# Nanobody substitutions against a bacterial DUF982 protein

The target is a bacterial DUF982 domain-containing protein, possibly one domain of it.

Target sequence: MDPDRRRSAPQPRVSIVPETQGFAIYVDKELVLAVPDELDAHHWAKHVVECVNAGETRAAVIRQQLPRVCEAARRHNLHTGYYPSEP

Starting nanobody, numbered sequentially along the chain: QVQLQQSGGGLVQAGGSLRLSCAASGRTDVLAAMGWFRQAPGKEREFVGGINLDDGSITYADSVRGRFTISRDDAKATVYLQMNSLKPEDTAVYYCATTRYLFNSYAESRFHIWGQGTQVTVSS

Here is the predicted structure of the unmutated complex.
Amino acid sequence: MDPDRRRSAPQPRVSIVPETQGFAIYVDKELVLAVPDELDAHHWAKHVVECVNAGETRAAVIRQQLPRVCEAARRHNLHTGYYPSEP
Amino acid sequence: QVQLQQSGGGLVQAGGSLRLSCAASGRTDVLAAMGWFRQAPGKEREFVGGINLDDGSITYADSVRGRFTISRDDAKATVYLQMNSLKPEDTAVYYCATTRYLFNSYAESRFHIWGQGTQVTVSS
């Protein structure tokens, strides 16, 4: 199935774009993830670059390959907000 | 851009059930979480329950745990709030809200896209 799929040869550009409530990380013009903190944005942009260098160019697939981003972002922000459920 | 359209709601007798819907349109693939909030007359808006759209985990406020259930239909980009065993104190305007930022809590301030609100009235 996948061997016949054509892929772009150029390396996509990873960028961090500031927003009112945080920072968005793009691969070309496709949003991969957004985070509220600038240091987190730079940290996880490195992981996005690693995925791109390994050959993945599709933002939705890269997002699904970064489960530690979701866990780390959750842990980082546990001290910043309301926690409606607590064990 | 993402927009949320709410539906459902209405008047129901205590002990009854209602299902609320929240349909997202636009770039829904970038959404990280969906939350349900409610505001009773003269009260602050409060968290009801939410779903992390990346891992599917669901959280409920203690006041609704065991009575309310959140579910999703990814093909329709829709999240549901099934409300069972309704009580008069559940009477409120219910809002769904979403965010594209990786979520760390269901604090109201984390949500930047809101539905229009749906009235739920539970008579005794």
């Amino acid at each position: 199935m996948d061997p016949d799929r054509r892929r772009s040869a150029p390396q996509p550009r990873v960028s961090i774009v500031p927003e009112t409530q945080g920072f968005a990380i793009y691969v070309d013009k496709e949003l991969v993830l957004a985070v509220p903190d600038e240091l987190d944005a730079h940290h996880w942009a490195k992981h996005v670059v690693e995925c791109v260098n390994a050959g993945e160019t599709r933002a939705a697939v890269i997002r699904q390959q970064l489960p530690r981003v979701c866990e780390a972002a959750r842990r980082h922000n546990l001290h910043t907000g309301y926690y409606p459920s607590e064990p | 851009q993402v927009q949320l359209q709410q539906s459902g709601g209405g008047l129901v007798q205590a002990g009854g059930s209602l299902r609320l819907s929240c349909a997202a349109s636009g770039r829904t693939d970038v959404l990280a979480a969906m939350g349900w909030f409610r505001q009773a007359p003269g009260k602050e808006r409060e968290f009801v329950g939410g779903i992390n759209l990346d891992d599917g985990s669901i959280t409920y406020a203690d006041s609704v745990r065991g009575r309310f259930t959140i579910s999703r239909d990814d093909a329709k980009a829709t999240v549901y709030l099934q409300m069972n065993s309704l009580k008069p104190e559940d009477t409120a305007v219910y809002y769904c809200a979403t965010t594209r930022y990786l979520f760390n809590s269901y604090a109201e301030s984390r949500f930047h896209i809101w539905g229009q609100g749906t009235q739920v009235t539970v008579s005794s």

All structures and binding changes here come from computational prediction, not measurement.

Mutant 1. The combination of p.Thr59Ile in CDR2 with p.Arg100Ser and p.Leu102Met in CDR3 is predicted to be deleterious. It removes a positive charge and alters two uncharged side chains, but neither it nor the starting nanobody docks reliably, so contacts cannot explain the result. The start remains the incumbent, the best design so far.

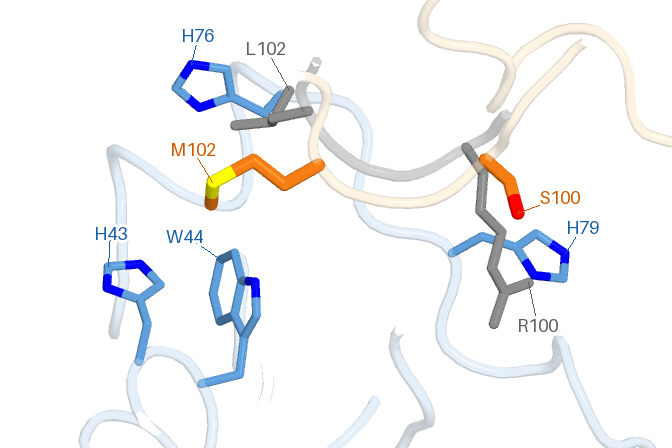
Binder p.Leu102Met and p.Arg100Ser with target His43, Trp44, His76 and His79, the old binder laid onto the new pose (old side chains gray, new orange, target blue). The close-ups each come from a single predicted structure, whose polar contacts are dashed; a bond that most other predictions lack is treated as absent in the text.

Mutant 2. Together, p.Arg100His, p.Tyr101Phe and p.His112Asp are expected to reduce affinity. CDR3 becomes more negative and loses a hydroxyl. The binding mode is still unresolved, leaving the cause unknown.

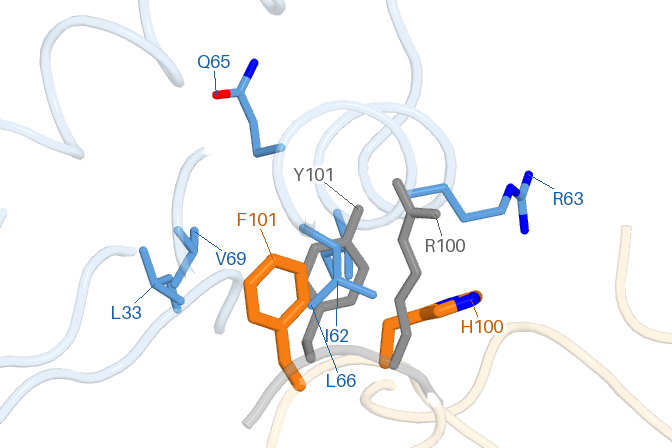
Binder p.Tyr101Phe and p.Arg100His with target Leu33, Ile62, Arg63 and Leu66, the old binder laid onto the new pose.

Mutant 3. With p.Tyr101Trp and p.His112Ser, the nanobody is a poorer predicted binder. One CDR3 ring grows and another disappears, and no trustworthy placement emerges to show which matters.

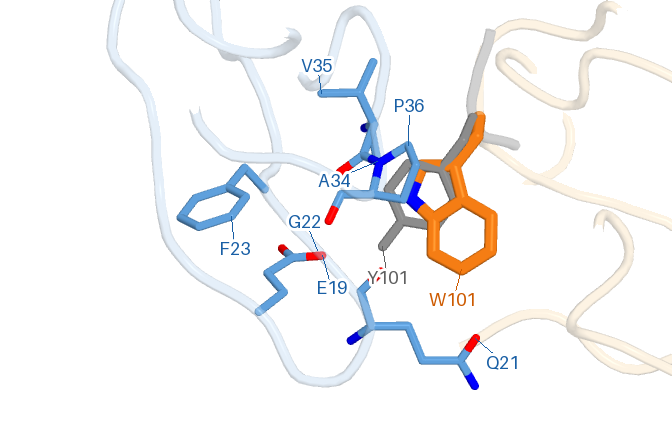
Binder p.Tyr101Trp with target Glu19, Gln21, Ala34 and Val35.

Mutant 4. The pair p.Tyr101Phe and p.Tyr106Phe gives a predicted loss. Both CDR3 rings stay but lose their hydrogen-bonding hydroxyls. The docking is too uncertain to say whether either hydroxyl had a partner.

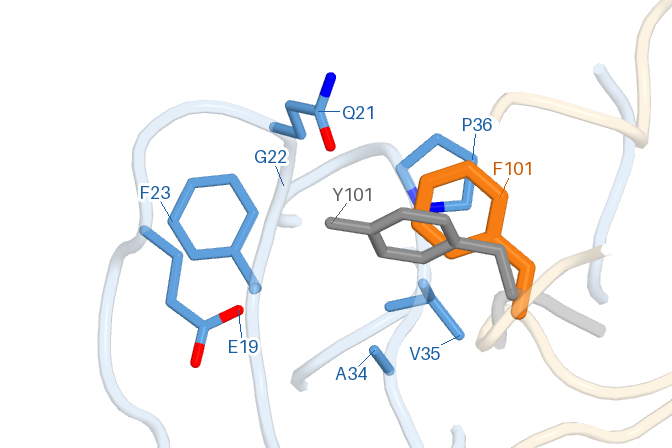
Binder p.Tyr101Phe with target Glu19, Gln21, Gly22 and Ala34.

Mutant 5. A nanobody carrying p.Leu31Val, p.Asp54Tyr and p.Arg100Ser is predicted to bind worse. The substitutions span all three CDRs and again yield no dependable interface to interpret. The start is still the incumbent.

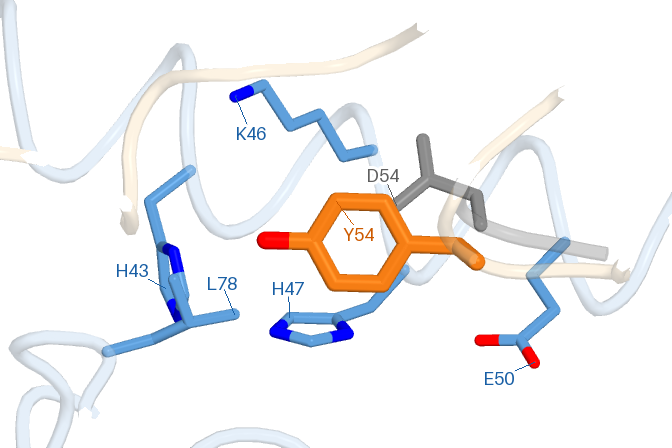
Binder p.Asp54Tyr with target His43, Lys46, His47 and Glu50, the old binder laid onto the new pose.

Mutant 6. Combining p.Asp55Leu in CDR2 and p.Asn104Lys in CDR3 is predicted to be beneficial. A defined interface appears. Binder Leu55 rests against target Pro67, Tyr82 and Pro84, while binder Lys104 forms salt bridges with target Asp37 and Asp40 and touches Gly81. A hydrophobic side chain now faces nonpolar rings and a positive one faces acids, so both plausibly help. This mutant becomes the incumbent.

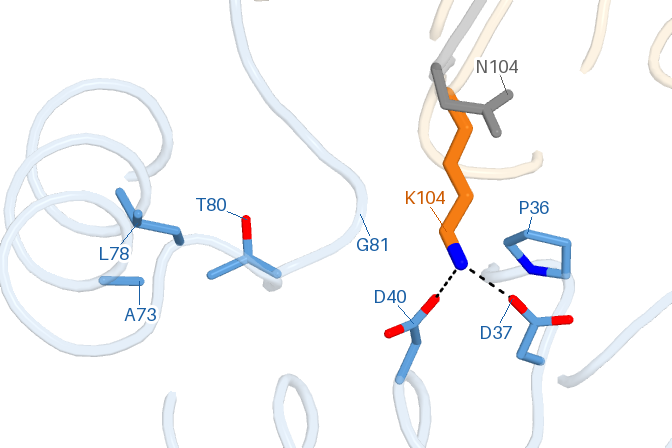
Binder p.Asn104Lys with target Asp37, Asp40 and Gly81.

Mutant 7. The set p.Asp54Val, p.Ser105Gly and p.Ala107Lys is predicted to be neutral. In CDR2, Val54 keeps the aspartate's contact with target Leu66 but gives up a salt bridge to Arg63 and a hydrogen bond to Tyr82. In CDR3, Gly105 grazes target Glu86 and Pro87, and Lys107 finds no steady partner. The pose shifts, adding packing on target Cys70, Pro36 and Pro87 and losing some on Val35 and Tyr82. These changes may cancel, and the incumbent stays.

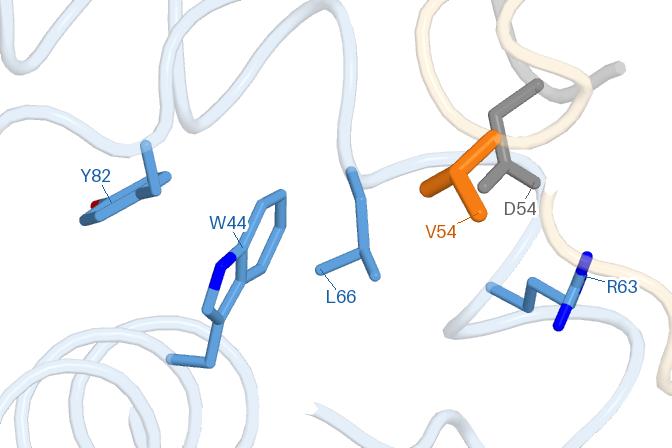
Binder p.Asp54Val with target Trp44, Arg63, Leu66 and Tyr82.

Mutant 8. Introducing p.Leu55Gly and p.Phe103Tyr is expected to reduce affinity. The model can no longer place the nanobody reliably. Binder Phe103 only brushed target Tyr82, whereas Leu55 lay against Pro67, Tyr82 and Pro84, so deleting the leucine side chain is the likelier cause.

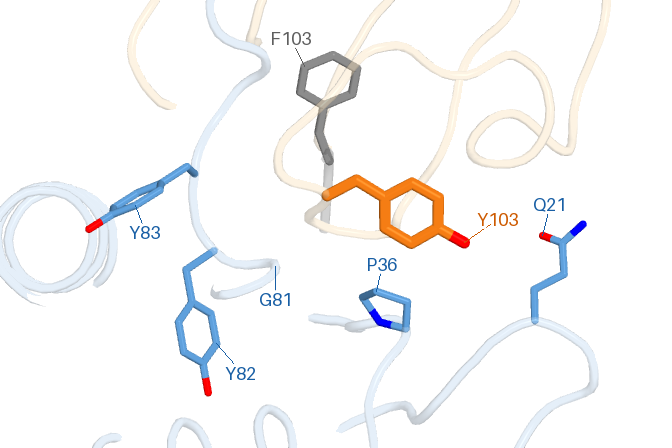
Binder p.Phe103Tyr with target Gln21, Pro36 and Tyr82.

Mutant 9. The triple p.Asp54Val, p.Phe103Tyr and p.Tyr106Phe is a better predicted binder. Val54 again sheds the polar bonds to target Arg63 and Tyr82 while staying on Leu66. Tyr103 now packs against target Pro36, a favorable pairing of rings, and position 106 has no steady contact before or after. Binder Leu55 adds target Cys70 and Lys104 adds Tyr82, while Leu102 leaves Val35. Improved nonpolar packing may account for the result, though no substitution is isolated. All three enter the incumbent.

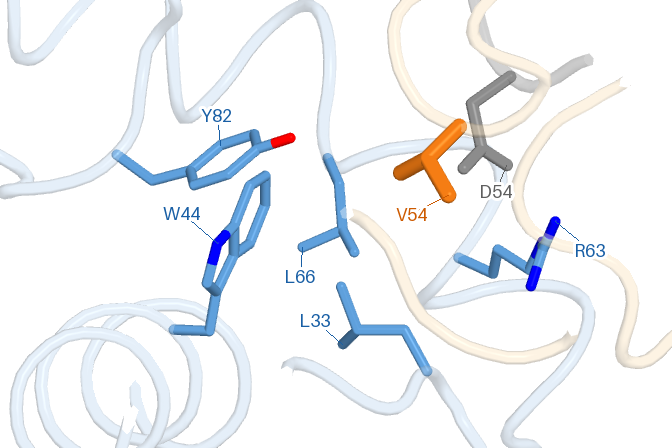
Binder p.Asp54Val with target Leu33, Trp44, Arg63 and Leu66.

Mutant 10. Jointly, p.Asp29Ile, p.Tyr101Leu and p.Leu102Ile give a large predicted loss. The binding mode becomes uncertain. In the incumbent, CDR1 Asp29 hardly reaches target Arg63, but Tyr101 hydrogen-bonds to Glu19 and covers Gln21, Gly22, Ala34 and Val35. Binder Leu102 pairs backbone to backbone with target Ala34, in a strand, and packs on Trp44 and Tyr82. Disturbing these CDR3 anchors probably matters most.

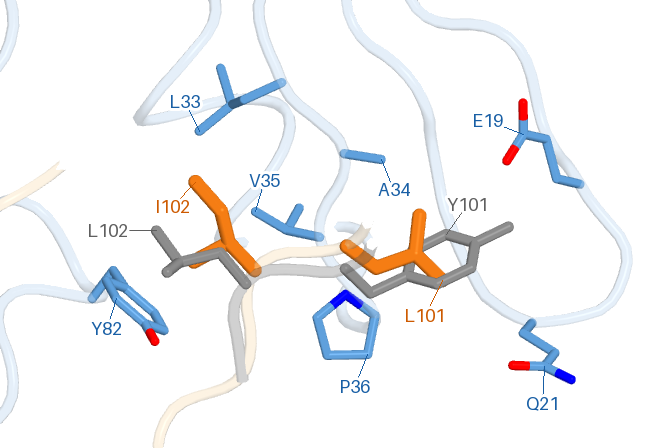
Binder p.Leu102Ile and p.Tyr101Leu with target Glu19, Ala34, Val35 and Tyr82, the mutant laid onto the earlier pose.

Mutant 11. The substitutions p.Asp29Asn, p.Arg100His and p.Tyr101Phe are predicted to be strongly deleterious. Phe101 keeps the tyrosine's packing but cannot hydrogen-bond to target Glu19. His100 lacks the arginine's salt bridge to that same glutamate and merely skims Ala34. Binder His112 also loses its hydrogen bond to target Gln21. New backbone-mediated bonds, from binder Asn29 to target Arg63 and binder Asn52 to target Tyr82, do not compensate. Leaving Glu19 without these partners is the likely cost.

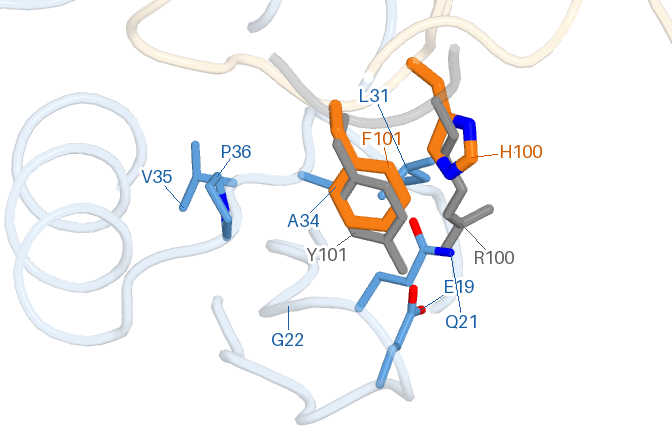
Binder p.Tyr101Phe and p.Arg100His with target Glu19, Gln21, Ala34 and Val35.

Mutant 12. With p.Arg100Phe and p.Leu102Trp, the nanobody is predicted to bind much worse. No reliable pose remains. Phenylalanine cannot replace the salt bridge to target Glu19, and tryptophan may be too bulky for the leucine's place beside target Ala34 and Trp44.

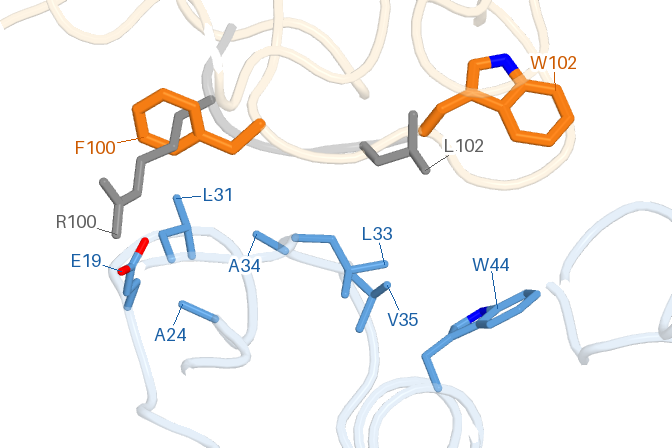
Binder p.Leu102Trp and p.Arg100Phe with target Glu19, Ala34 and Trp44.

Mutant 13. Pairing p.Leu102Ile with p.Ser105Asn is expected to reduce affinity sharply. Ile102 retains the backbone bond to target Ala34 and the contact with Tyr82, but trades Trp44 for Leu33 and Tyr83. Asn105 lightly touches target Tyr83, where serine had no steady partner. Binder Val54 gains packing on target Arg63, and Ser57 a bond to the Tyr83 backbone, without rescuing the mutant. Isoleucine branches closer to the backbone and may fail to reach Trp44, although Asn105 could also contribute.

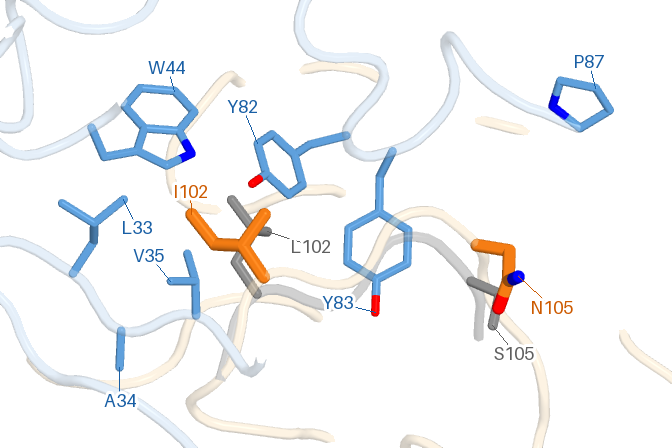
Binder p.Leu102Ile and p.Ser105Asn with target Leu33, Ala34, Trp44 and Tyr83.

Mutant 14. The double p.Leu55Trp and p.Lys104Tyr is a far poorer predicted binder. Trp55 keeps the leucine's contacts with target Trp44, Pro67 and Cys70 but loses Tyr83. Tyr104 lies on target Gly81 and Tyr83 in place of Tyr82, and the salt bridge to Asp40 is gone. Binder Val54 comes off target Leu66, while Leu102 picks up Leu33. Both the lost charge and crowding in CDR2 are plausible causes.

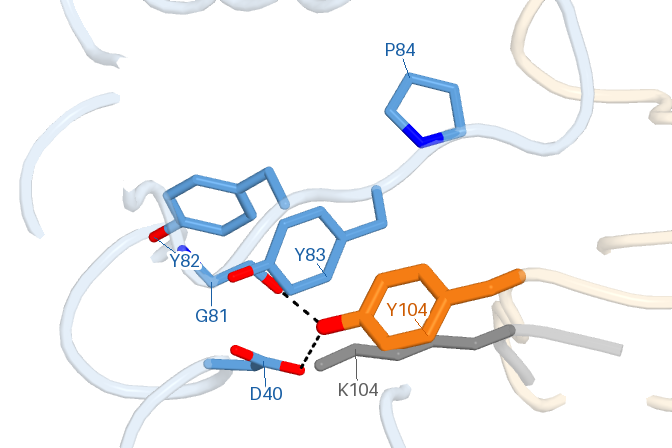
Binder p.Lys104Tyr with target Asp40, Gly81, Tyr82 and Tyr83.

Mutant 15. Taken together, p.Val30Phe, p.Tyr101His and p.Lys104Pro are predicted to be highly deleterious. The docking is no longer dependable. CDR1 Val30 had packed on target Leu31, Tyr101 had bonded to Glu19, and Lys104 had paired with Asp40. Phenylalanine adds bulk, histidine has less reach, and proline removes a charge while constraining the loop, so any could be responsible.

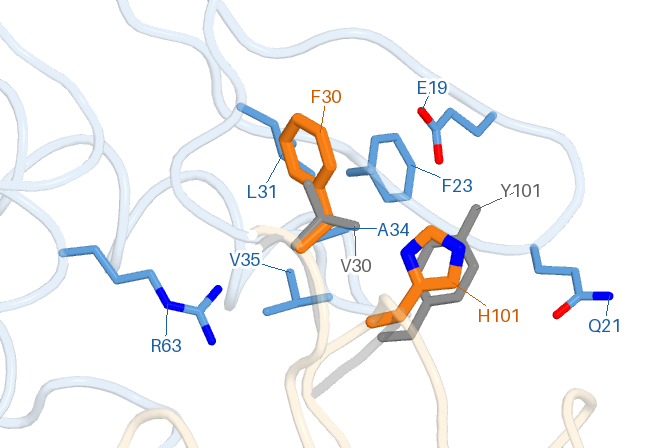
Binder p.Tyr101His and p.Val30Phe with target Glu19, Leu31 and Arg63, the mutant laid onto the earlier pose.

Mutant 16. In CDR1, p.Asp29Asn and p.Val30Gly are expected to enhance affinity. Asn29, like the aspartate, only brushes target Arg63. Gly30 exchanges the valine's packing on target Leu31 for light contact with Leu31 and Arg63. Binder Lys104 leaves target Tyr82, but Val54 gains Leu33 and Trp44. A smaller, more flexible CDR1 may let CDR2 settle onto this hydrophobic surface. The mutant becomes the incumbent.

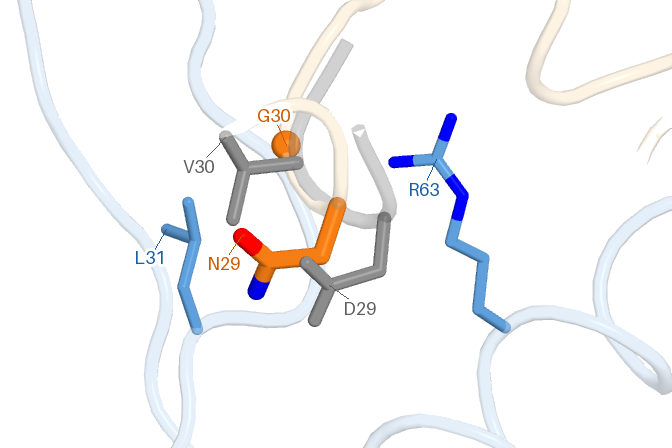
Binder p.Val30Gly and p.Asp29Asn with target Leu31 and Arg63.

Mutant 17. Adding p.Ala33Met in CDR1 with p.Ser105Gly and p.His112Asn in CDR3 gives a predicted gain. Binder position 33 has no steady target contact either way, Gly105 just reaches target Pro87, and Asn112 drops the histidine's hydrogen bond to Gln21. The contacts do not explain the improvement, which might reflect loop shape. All three are carried forward.

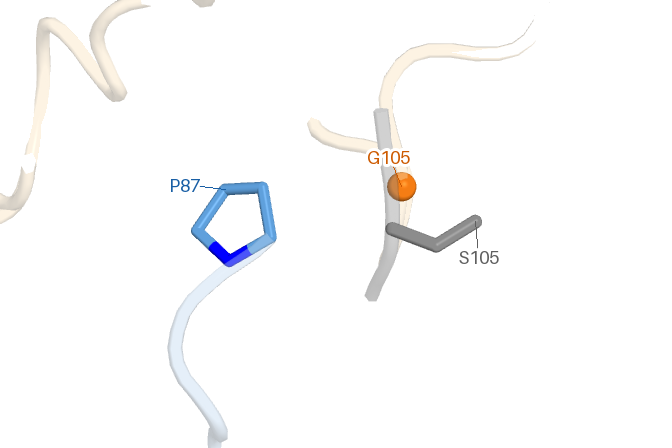
Binder p.Ser105Gly with target Pro87.

Mutant 18. With p.Tyr101Arg and p.Leu102Gln, the nanobody is predicted to bind far worse. Its placement becomes unreliable. Arginine could in principle pair with target Glu19, but it lacks the ring that covered Gln21, Gly22, Ala34 and Val35. Glutamine puts a polar amide where leucine met target Trp44. Lost nonpolar packing is a likely reason, and the incumbent stands.

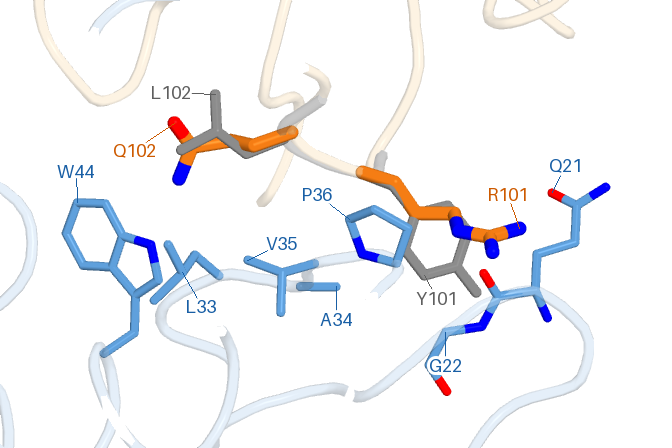
Binder p.Tyr101Arg and p.Leu102Gln with target Gln21, Ala34, Val35 and Trp44, the mutant laid onto the earlier pose.

The best design is mutant 17, which includes the substitutions of mutants 6, 9 and 16. It is predicted to bind far better than the start, and its modelled interface is confident.

Final sequence: QVQLQQSGGGLVQAGGSLRLSCAASGRTNGLAMMGWFRQAPGKEREFVGGINLVLGSITYADSVRGRFTISRDDAKATVYLQMNSLKPEDTAVYYCATTRYLYKGFAESRFNIWGQGTQVTVSS

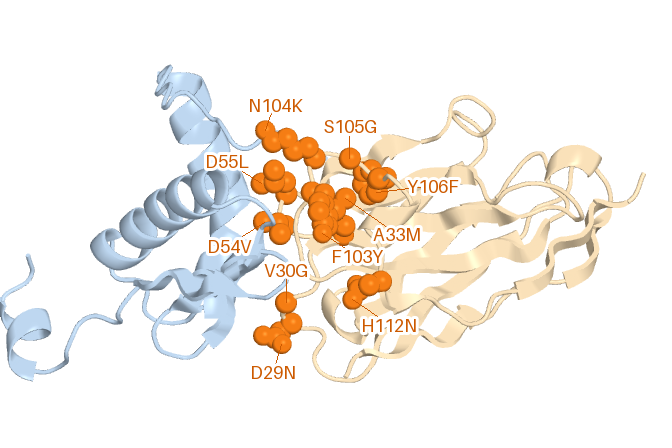
The final complex, with the target pale blue, the binder pale orange and side chains that differ from the start as orange spheres.

The predictions favor a CDR3 anchored on the target's strands by Arg100, Tyr101 and Leu102. Arg100 supplies a long positive side chain that pairs with target Glu19 and hydrogen-bonds to Tyr26. Tyr101 offers a hydroxyl to Glu19 and a ring to Gln21, Gly22, Ala34 and Val35. Leu102 bonds through its backbone to target Ala34 and packs on Trp44. Every mutant altering one of these three is a poorer predicted binder, though always with other substitutions present.

In CDR2, the predictions favor medium-sized aliphatic residues, with Val54 on target Leu33, Trp44 and Leu66, and Leu55 on Trp44 and Cys70. Binder Tyr103 and Phe106 present rings to target Pro36 and Pro87. Lysine is favored at binder position 104, although in the final model it packs on target Tyr82 and its earlier salt bridges are not evident. In CDR1, binder Leu31 makes a backbone hydrogen bond to target Arg63, and glycine is accommodated at position 30.

The modelled results argue against stripping target Glu19 of its partners, placing bulkier, beta-branched or polar residues at binder position 102, using glycine or tryptophan at 55, and replacing Lys104 with tyrosine or proline.